# Side-chain recognition in a minibinder against Ras GTPase-activating protein 1

The target was human Ras GTPase-activating protein 1.

Target sequence: GSSGSSGRRVRAILPYTKVPDTDEISFLKGDMFIVHNELEDGWMWVTNLRTDEQGLIVEDLVEEVSGPSSG

Starting minibinder: SLNLYKRFLRRRLRRVRRRIRREKDPERLARAEAFEAVVEAFLAALPGIEDATAEEAAAIIAEVGGVVGPESYYFQLRARQFLLVLEYARENQ

Predicted structure:
């Protein structure tokens, strides 16, 4: 099977302001994301569920949302 | 921990270096190079220890600011994020 296919959810543990002219997105502490692909070097292509912005974030600034999500 | 922030910085550095190699717009290239310099300065200033006190963190920030310019936009964002990463790591231990 192909790698990078995931619907994982992660939550920002810190705020982040994107570097201009990059594919990054900015976010606030506590923002939730859907992870679409994991790229090399721990970068992830995600959608921020609050802003609907799609772009790159680094996994080091988020934590996996691992509690029960549905029964 | 400082290992967490170092991994973050290394990932940022690899990404921006790829952008620099492919960027043809001089203005965007200059901005990317300024950002790269800040990341490199932080990586060079961070110690090999896994944690830093508030005093040690302030000293690292001051050192980097002296190298890249303390009023640099990219420096101020990275310095603020550095402190927040340390705070988060302590709160989750």
């Amino acid at each position: 099977g192909s790698s990078g296919s995931s619907g994982r959810r992660v939550r920002a543990i810190l705020p982040y302001t994107k570097v201009p002219d990059t594919d990054e997105i900015s976010f606030l502490k506590g923002d939730m994301f859907i992870v679409h692909n994991e790229l090399e070097d721990g970068w992830m292509w995600v959608t921020n569920l609050r802003t609907d912005e799609q772009g790159l974030i680094v996994e080091d600034l988020v934590e996996e949302v691992s509690g029960p999500s549905s029964g | 921990s400082l290992n967490l922030y170092k991994r973050f910085l290394r990932r940022r550095l690899r990404r921006v270096r790829r952008r620099i190699r492919r960027e043809k717009d001089p203005e965007r290239l200059a901005r990317a190079e300024a950002f790269e310099a800040v990341v490199e300065a932080f990586l060079a200033a961070l110690p090999g220890i896994e944690d830093a006190t508030a005093e040690e963190a302030a000293a690292i920030i001051a050192e980097v600011g002296g190298v890249v310019g303390p009023e640099s936009y990219y420096f101020q964002l990275r310095a603020r994020q550095f402190l927040l990463v340390l705070e988060y790591a302590r709160e989750n231990q």

Every structure and binding effect described here came from a model's prediction, not from measurement.

## p.Arg28Lys and p.Leu84Asp

The mutant combining p.Arg28Lys and p.Leu84Asp outperformed the starting design in silico and became the template for further mutation. In binder helix 2, Arg28 had formed a salt bridge with target Asp21, which lysine only grazed. In helix 4, aspartate lay against target Pro15, as leucine had. These contacts did not explain the gain or show which mutation produced it.

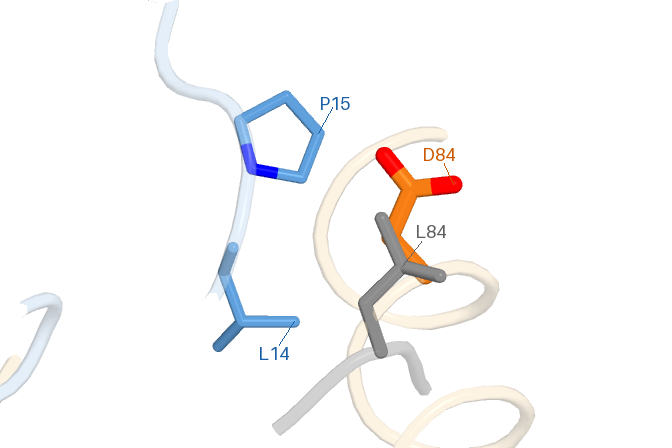
p.Leu84Asp beside target Leu14 and Pro15, with the old side chain gray, the new one orange and target residues blue. The close-ups each come from a single predicted structure, whose polar contacts are dashed; the text counts only contacts that most of the models share.

## p.Gln81Leu

The helix 4 mutation p.Gln81Leu was predicted to impair binding severely. Glutamine had only brushed target Pro15, Tyr16 and Leu61, and with leucine the binder could not be placed reliably. Such light contacts offered no clear reason, and the template was kept.

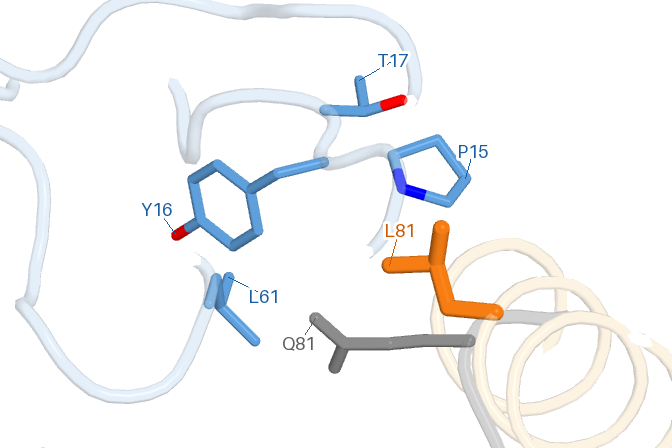
p.Gln81Leu overlaid on the template's pose, with target Pro15, Tyr16, Thr17 and Leu61.

## p.Arg18Ala and p.Arg19Val

Together, p.Arg18Ala and p.Arg19Val underperformed badly in silico and were discarded. In helix 1, Arg18 had lacked a stable partner, whereas Arg19 had hydrogen-bonded to the backbone of target Asp21. Valine cannot donate that bond, a possible reason why the mutant had no dependable pose.

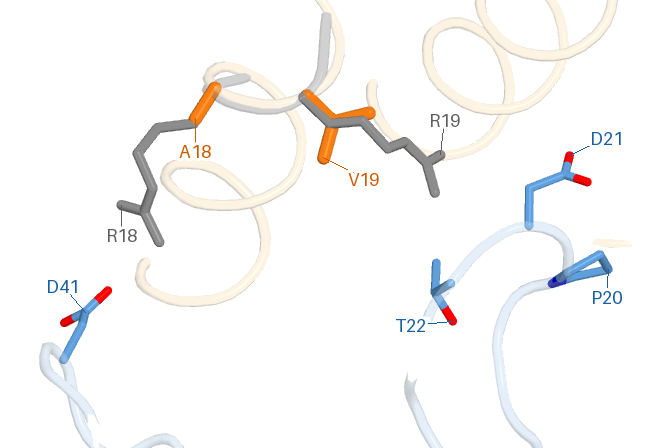
p.Arg18Ala and p.Arg19Val overlaid on the template's pose, with target Pro20, Asp21, Thr22 and Asp41.

## p.Arg11Asn and p.Glu91Thr

A large loss of binding was predicted for p.Arg11Asn with p.Glu91Thr, so neither was retained. Arg11, in helix 1, had made salt bridges with target Asp41, Glu59 and Asp60, while Glu91, in helix 4, had paired with target Lys29. Removing both complementary charges may explain why the mutant's position on the target became uncertain.

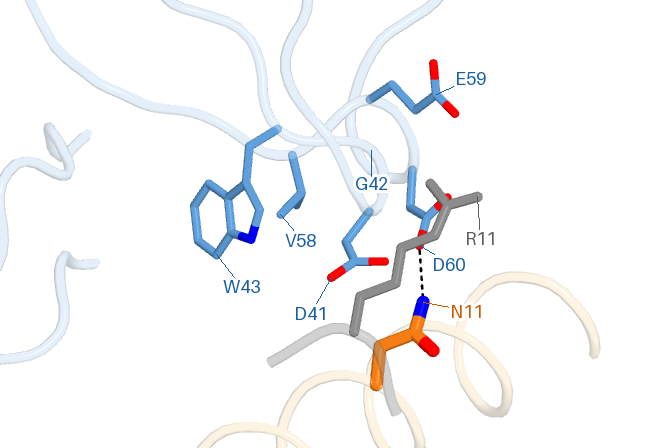
p.Arg11Asn among target Asp41, Gly42, Trp43, Val58, Glu59 and Asp60.

## p.Phe35Gln

The helix 2 mutation p.Phe35Gln was predicted to improve binding and entered the template. Both side chains rested against target Val19, so the contact evidently needed no aromatic ring. A flexible amide may have suited this loop better, although no new interaction accounted for the gain.

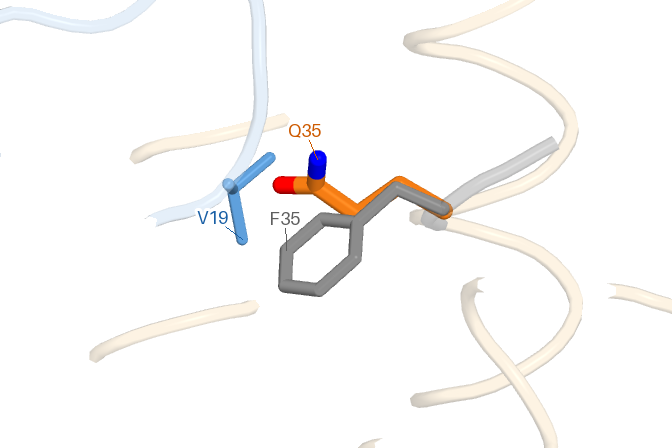
p.Phe35Gln beside target Val19.

## p.Tyr88Ser

With p.Tyr88Ser, the design underperformed by a wide margin in silico, and tyrosine stayed. Its ring had extended from helix 4 to target Ile13 and Leu14, whereas serine only skimmed Leu14. Binder Phe8 and Arg11 also lost packing against target Asp60 and Glu59, respectively, suggesting that the ring helped seat the whole binder.

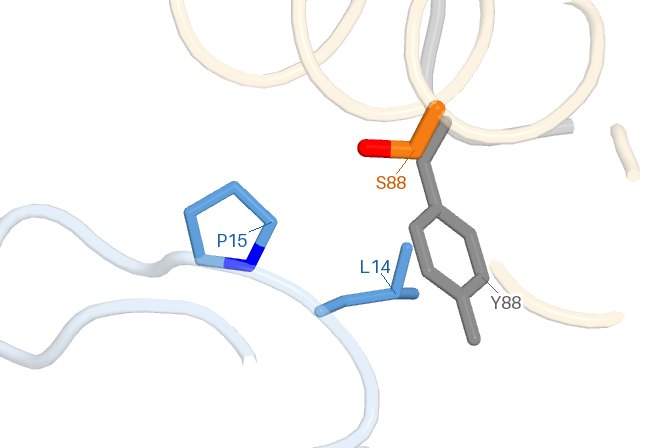
p.Tyr88Ser near target Leu14 and Pro15, with the template overlaid on the mutant's pose.

## p.Arg11Lys

Predicted binding was essentially unchanged by p.Arg11Lys, which was not adopted. Lysine preserved the salt bridges to target Glu59 and Asp60, and binder Arg18 took over the pairing with target Asp41. The acidic patch apparently accepted either long, positively charged side chain.

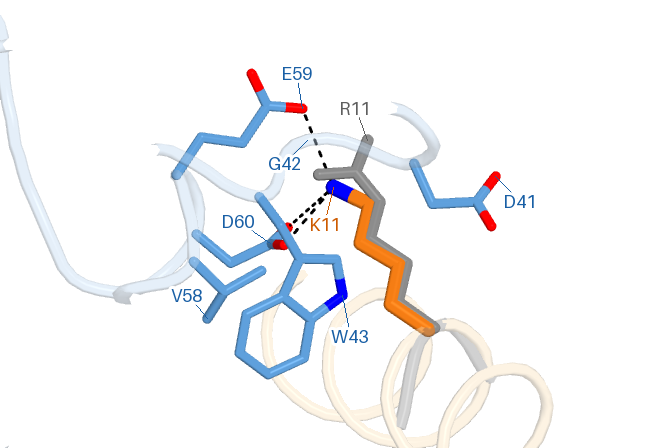
p.Arg11Lys among target Asp41, Gly42, Trp43, Val58, Glu59 and Asp60.

## p.Phe8Lys and p.Gln81His

The pair p.Phe8Lys and p.Gln81His was predicted to impair binding greatly and was rejected. Phe8, in helix 1, had nestled against target Tyr16, Val58, Asp60 and Leu61, while Gln81 had only grazed Tyr16 and Leu61. No reliable pose emerged. Placing a charge in this largely nonpolar site was a plausible cause, but histidine could have contributed.

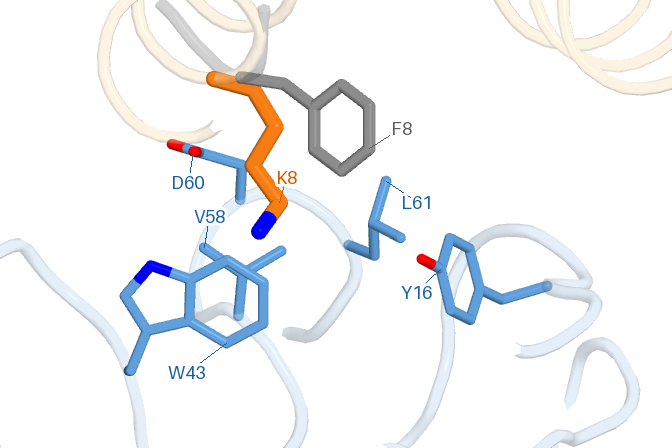
p.Phe8Lys overlaid on the template's pose, with target Tyr16, Trp43, Val58, Asp60 and Leu61.

## p.Arg78Trp

In helix 4, p.Arg78Trp underperformed in silico and was set aside. Arginine had lightly touched target Tyr16, Thr17 and Val19, and tryptophan packed against Val19. Elsewhere, binder Arg18 gained a salt bridge to target Asp41, while binder Phe8 lost contact with target Asp60. The bulky indole may have shifted the fit unfavorably.

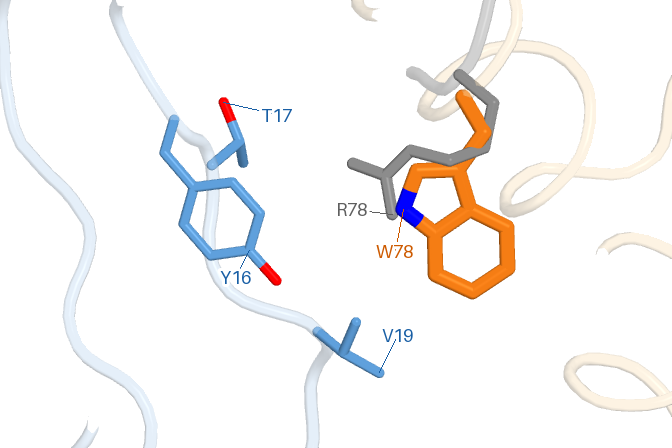
p.Arg78Trp near target Tyr16, Thr17 and Val19.

## p.Arg19Lys and p.Leu77Ala

Weaker binding was predicted when p.Arg19Lys accompanied p.Leu77Ala, leaving the template unchanged. Lysine hydrogen-bonded to the backbone of target Asp21, in a loop that arginine had only brushed in this template. In helix 4, alanine gave up leucine's packing against target Thr17, probably for lack of reach. Either mutation could have carried the cost.

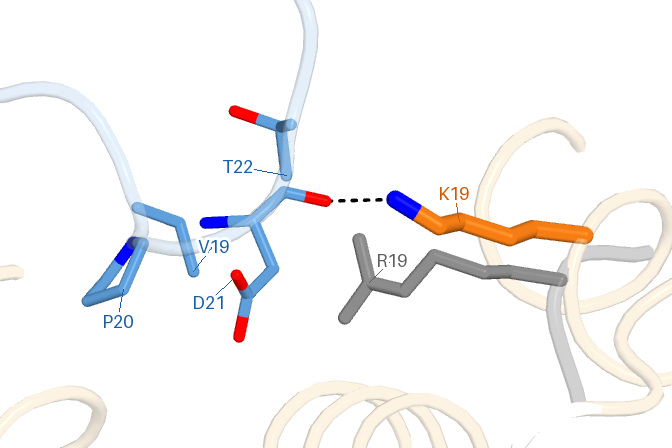
p.Arg19Lys beside target Val19, Pro20, Asp21 and Thr22.

## p.Tyr73Leu and p.Tyr74Trp

The helix 4 mutant carrying p.Tyr73Leu and p.Tyr74Trp underperformed in silico and was dropped. Leu73 lost tyrosine's faint contact with target Thr17, while Trp74 extended the packing from target Val19 to Pro20. Binder Tyr88, however, lost contact with target Leu14, so a broader fit at one site may have loosened another.

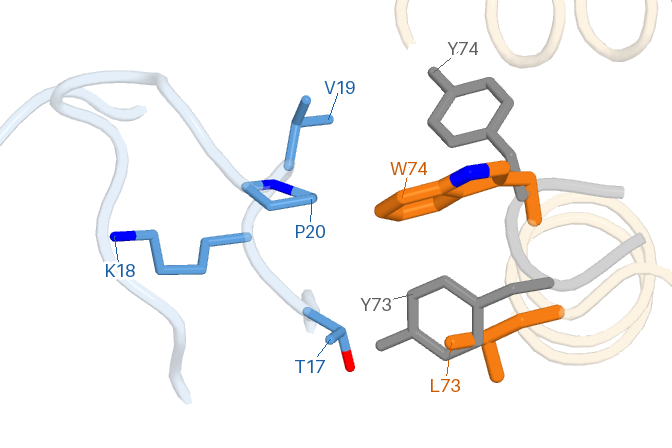
p.Tyr73Leu and p.Tyr74Trp along target Thr17, Lys18, Val19 and Pro20.

## p.Arg12Gln

The helix 1 mutation p.Arg12Gln outperformed the template in silico and was carried forward. Arginine had hydrogen-bonded to target Tyr16 and formed a salt bridge with target Glu24. Glutamine hydrogen-bonded to both and also packed against target Trp43. The shorter, neutral amide seemed to satisfy the same polar partners while fitting the aromatic surface more closely.

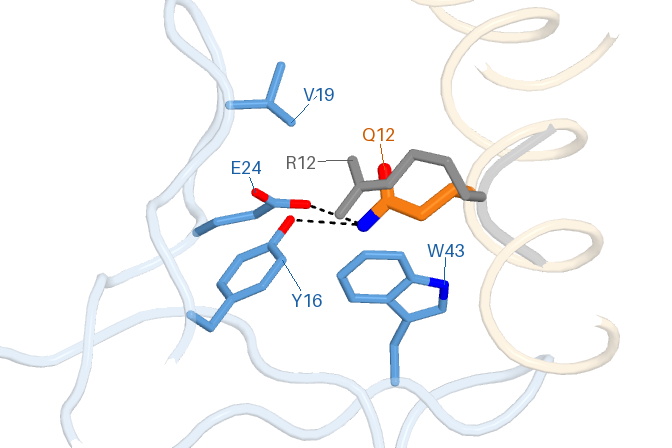
p.Arg12Gln among target Tyr16, Val19, Glu24 and Trp43.

## p.Arg19Lys

On its own, p.Arg19Lys was predicted to impair binding, and arginine remained. The mutation exchanged packing against target Thr22 for a hydrogen bond to the backbone of target Asp21. Charge and hydrogen bonding were therefore insufficient, and arginine's length or broad guanidinium group may have mattered.

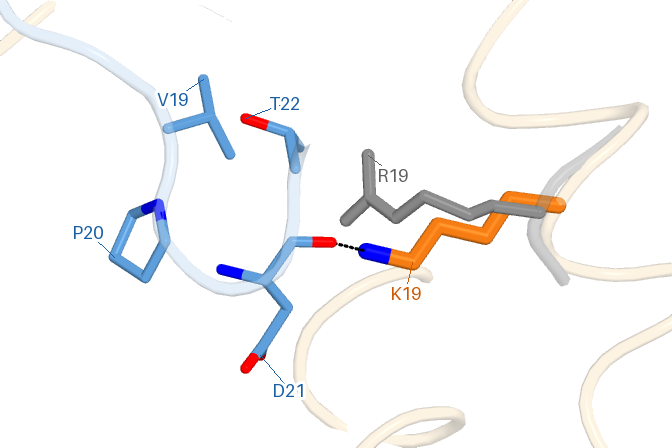
p.Arg19Lys beside target Val19, Pro20, Asp21 and Thr22.

## p.Arg11Gln and p.Arg19Leu

Combining p.Arg11Gln with p.Arg19Leu caused a steep fall in predicted binding, and neither was kept. Gln11 packed against target Val58 but lost the salt bridges to Asp41, Glu59 and Asp60, and Leu19 no longer reached target Thr22. Binder Gln12 and Glu91 also lost their bonds to target Glu24 and Lys29. The result fitted a need for positive charge at position 11, without isolating it.

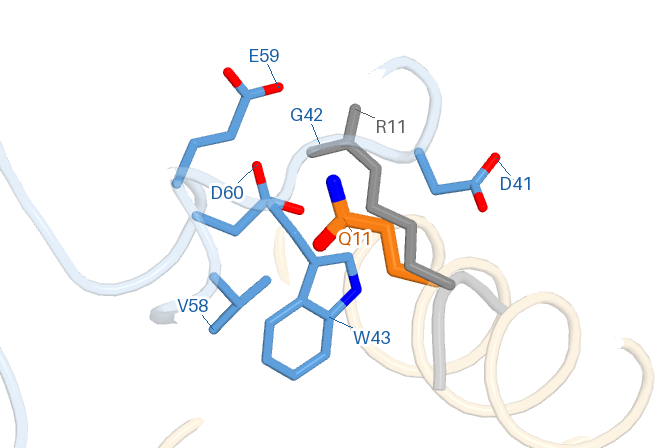
p.Arg11Gln among target Asp41, Gly42, Trp43, Val58, Glu59 and Asp60.

## p.Ala34Glu and p.Gln81Leu

Introduced together, p.Ala34Glu and p.Gln81Leu were predicted to improve binding and formed the new template. Position 34, in helix 2, had no steady target contact before or after. Leu81 packed against target Tyr16, which glutamine had only grazed. Nonpolar contact with the ring may have helped, but the same leucine had fared very poorly before. Its effect thus seemed to depend on Glu34 or the intervening Gln35 and Gln12.

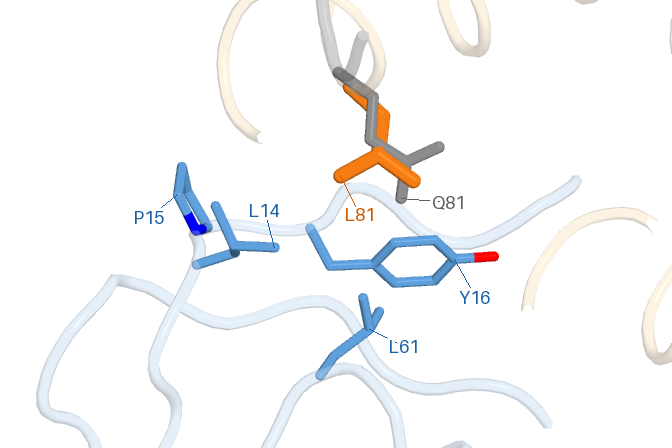
p.Gln81Leu near target Leu14, Pro15, Tyr16 and Leu61.

## p.Arg19Leu and p.Asp84Glu

The mutant with p.Arg19Leu and p.Asp84Glu underperformed heavily in silico and was not pursued. Leucine lost arginine's light contacts with target Pro20, Asp21 and Thr22, while glutamate preserved aspartate's packing against target Pro15. Binder Tyr74 also parted from target Pro20. Earlier results cast suspicion on position 19, though Glu84 was never tested alone.

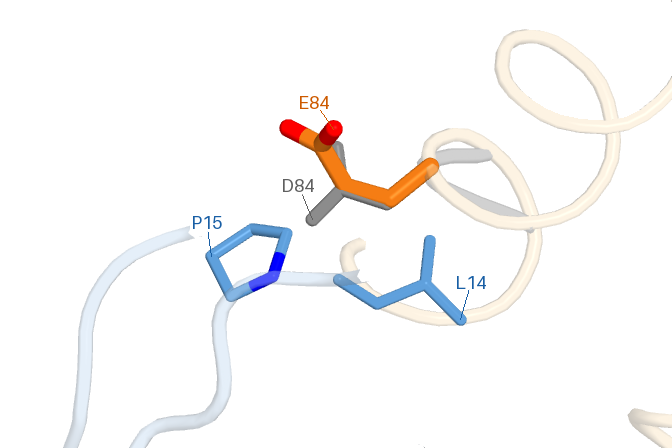
p.Asp84Glu beside target Leu14 and Pro15.

## p.Arg15Gln

In helix 1, p.Arg15Gln performed on a par with the template in silico and was left out. Glutamine lay against target Trp43 as arginine had, suggesting that this contact depended more on packing than on charge.

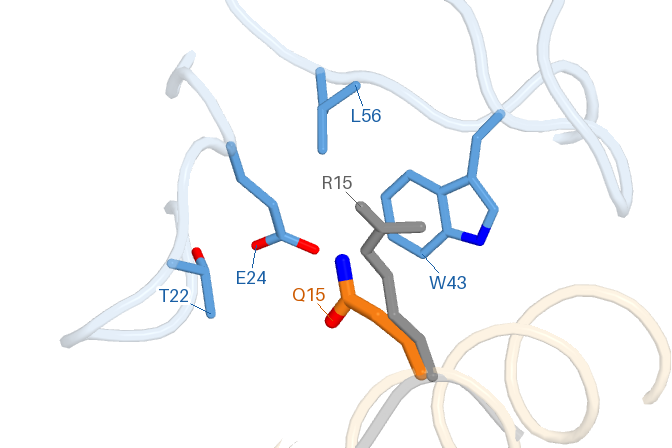
p.Arg15Gln near target Thr22, Glu24, Trp43 and Leu56.

## p.Arg15Leu and p.Arg19Thr

Binding was predicted to be strongly impaired by p.Arg15Leu with p.Arg19Thr, and the template stood. Leu15 maintained the packing against target Trp43, but Thr19 lost arginine's glancing contact with target Pro20, Asp21 and Thr22. The shorter side chain at position 19 was the likelier cause, although the mutations were not separated.

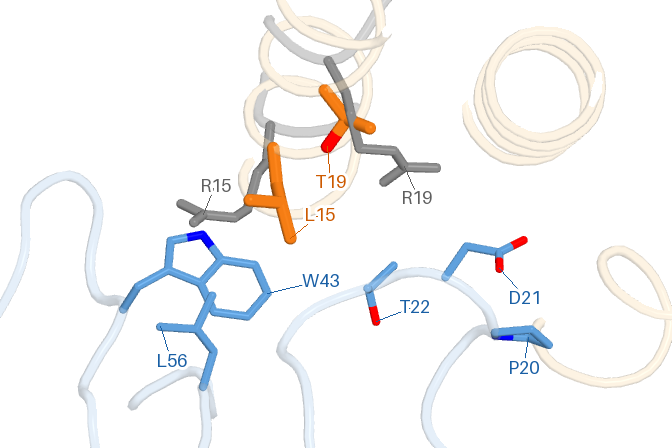
p.Arg15Leu and p.Arg19Thr near target Pro20, Asp21, Thr22, Trp43 and Leu56.

## p.Glu91Asp

The mutation p.Glu91Asp left predicted binding about the same and was not incorporated. The shorter aspartate lost glutamate's salt bridge to target Lys29, which suggested that this ion pair contributed little.

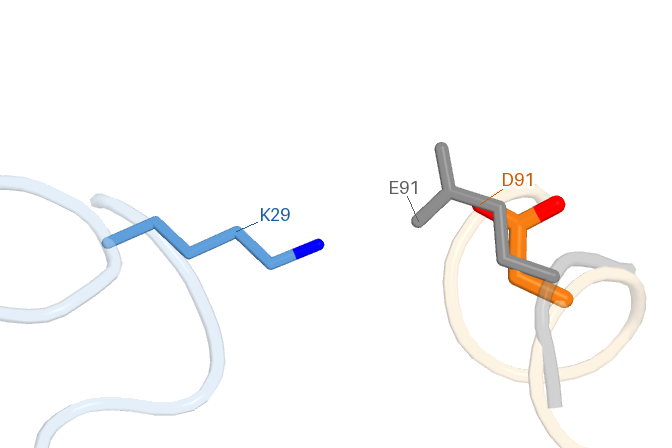
p.Glu91Asp near target Lys29.

## The final design and what the predictions favored

The best design carried p.Arg12Gln, p.Arg28Lys, p.Ala34Glu, p.Phe35Gln, p.Gln81Leu and p.Leu84Asp. It far outperformed the starting design in silico, with a confidently modelled interface.

Final sequence: SLNLYKRFLRRQLRRVRRRIRREKDPEKLARAEEQEAVVEAFLAALPGIEDATAEEAAAIIAEVGGVVGPESYYFQLRARLFLDVLEYARENQ

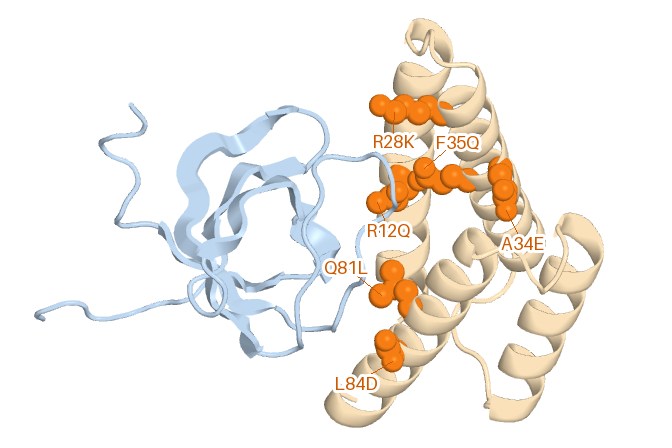
The final complex, with the target pale blue, the binder pale orange and the mutated side chains as orange spheres.

On binder helix 1, the predictions favored a long cation at position 11, facing target Asp41, Glu59 and Asp60, and an aromatic Phe8 against target Tyr16, Val58 and Leu61, although both were lost only in double mutants. Glutamine was preferred at position 12, among target Tyr16, Glu24 and Trp43. Position 15 accepted arginine or glutamine against Trp43. Arginine was favored at position 19 despite its sparse contacts, since every mutant replacing it underperformed.

Along the target loop from Ile13 to Pro20, the predictions favored a large side chain at binder position 88, where tyrosine covered Ile13 and Leu14, and glutamine at position 35 against Val19. Asp84 against target Pro15 and Leu81 against target Tyr16 were supported only in combination with other mutations.

The changes to avoid, on this computed evidence, were neutralizing position 11, putting a charge at position 8, replacing Arg19 and shrinking Tyr88. Both mutants that set a tryptophan against target Val19 also underperformed, so added bulk there brought no predicted benefit.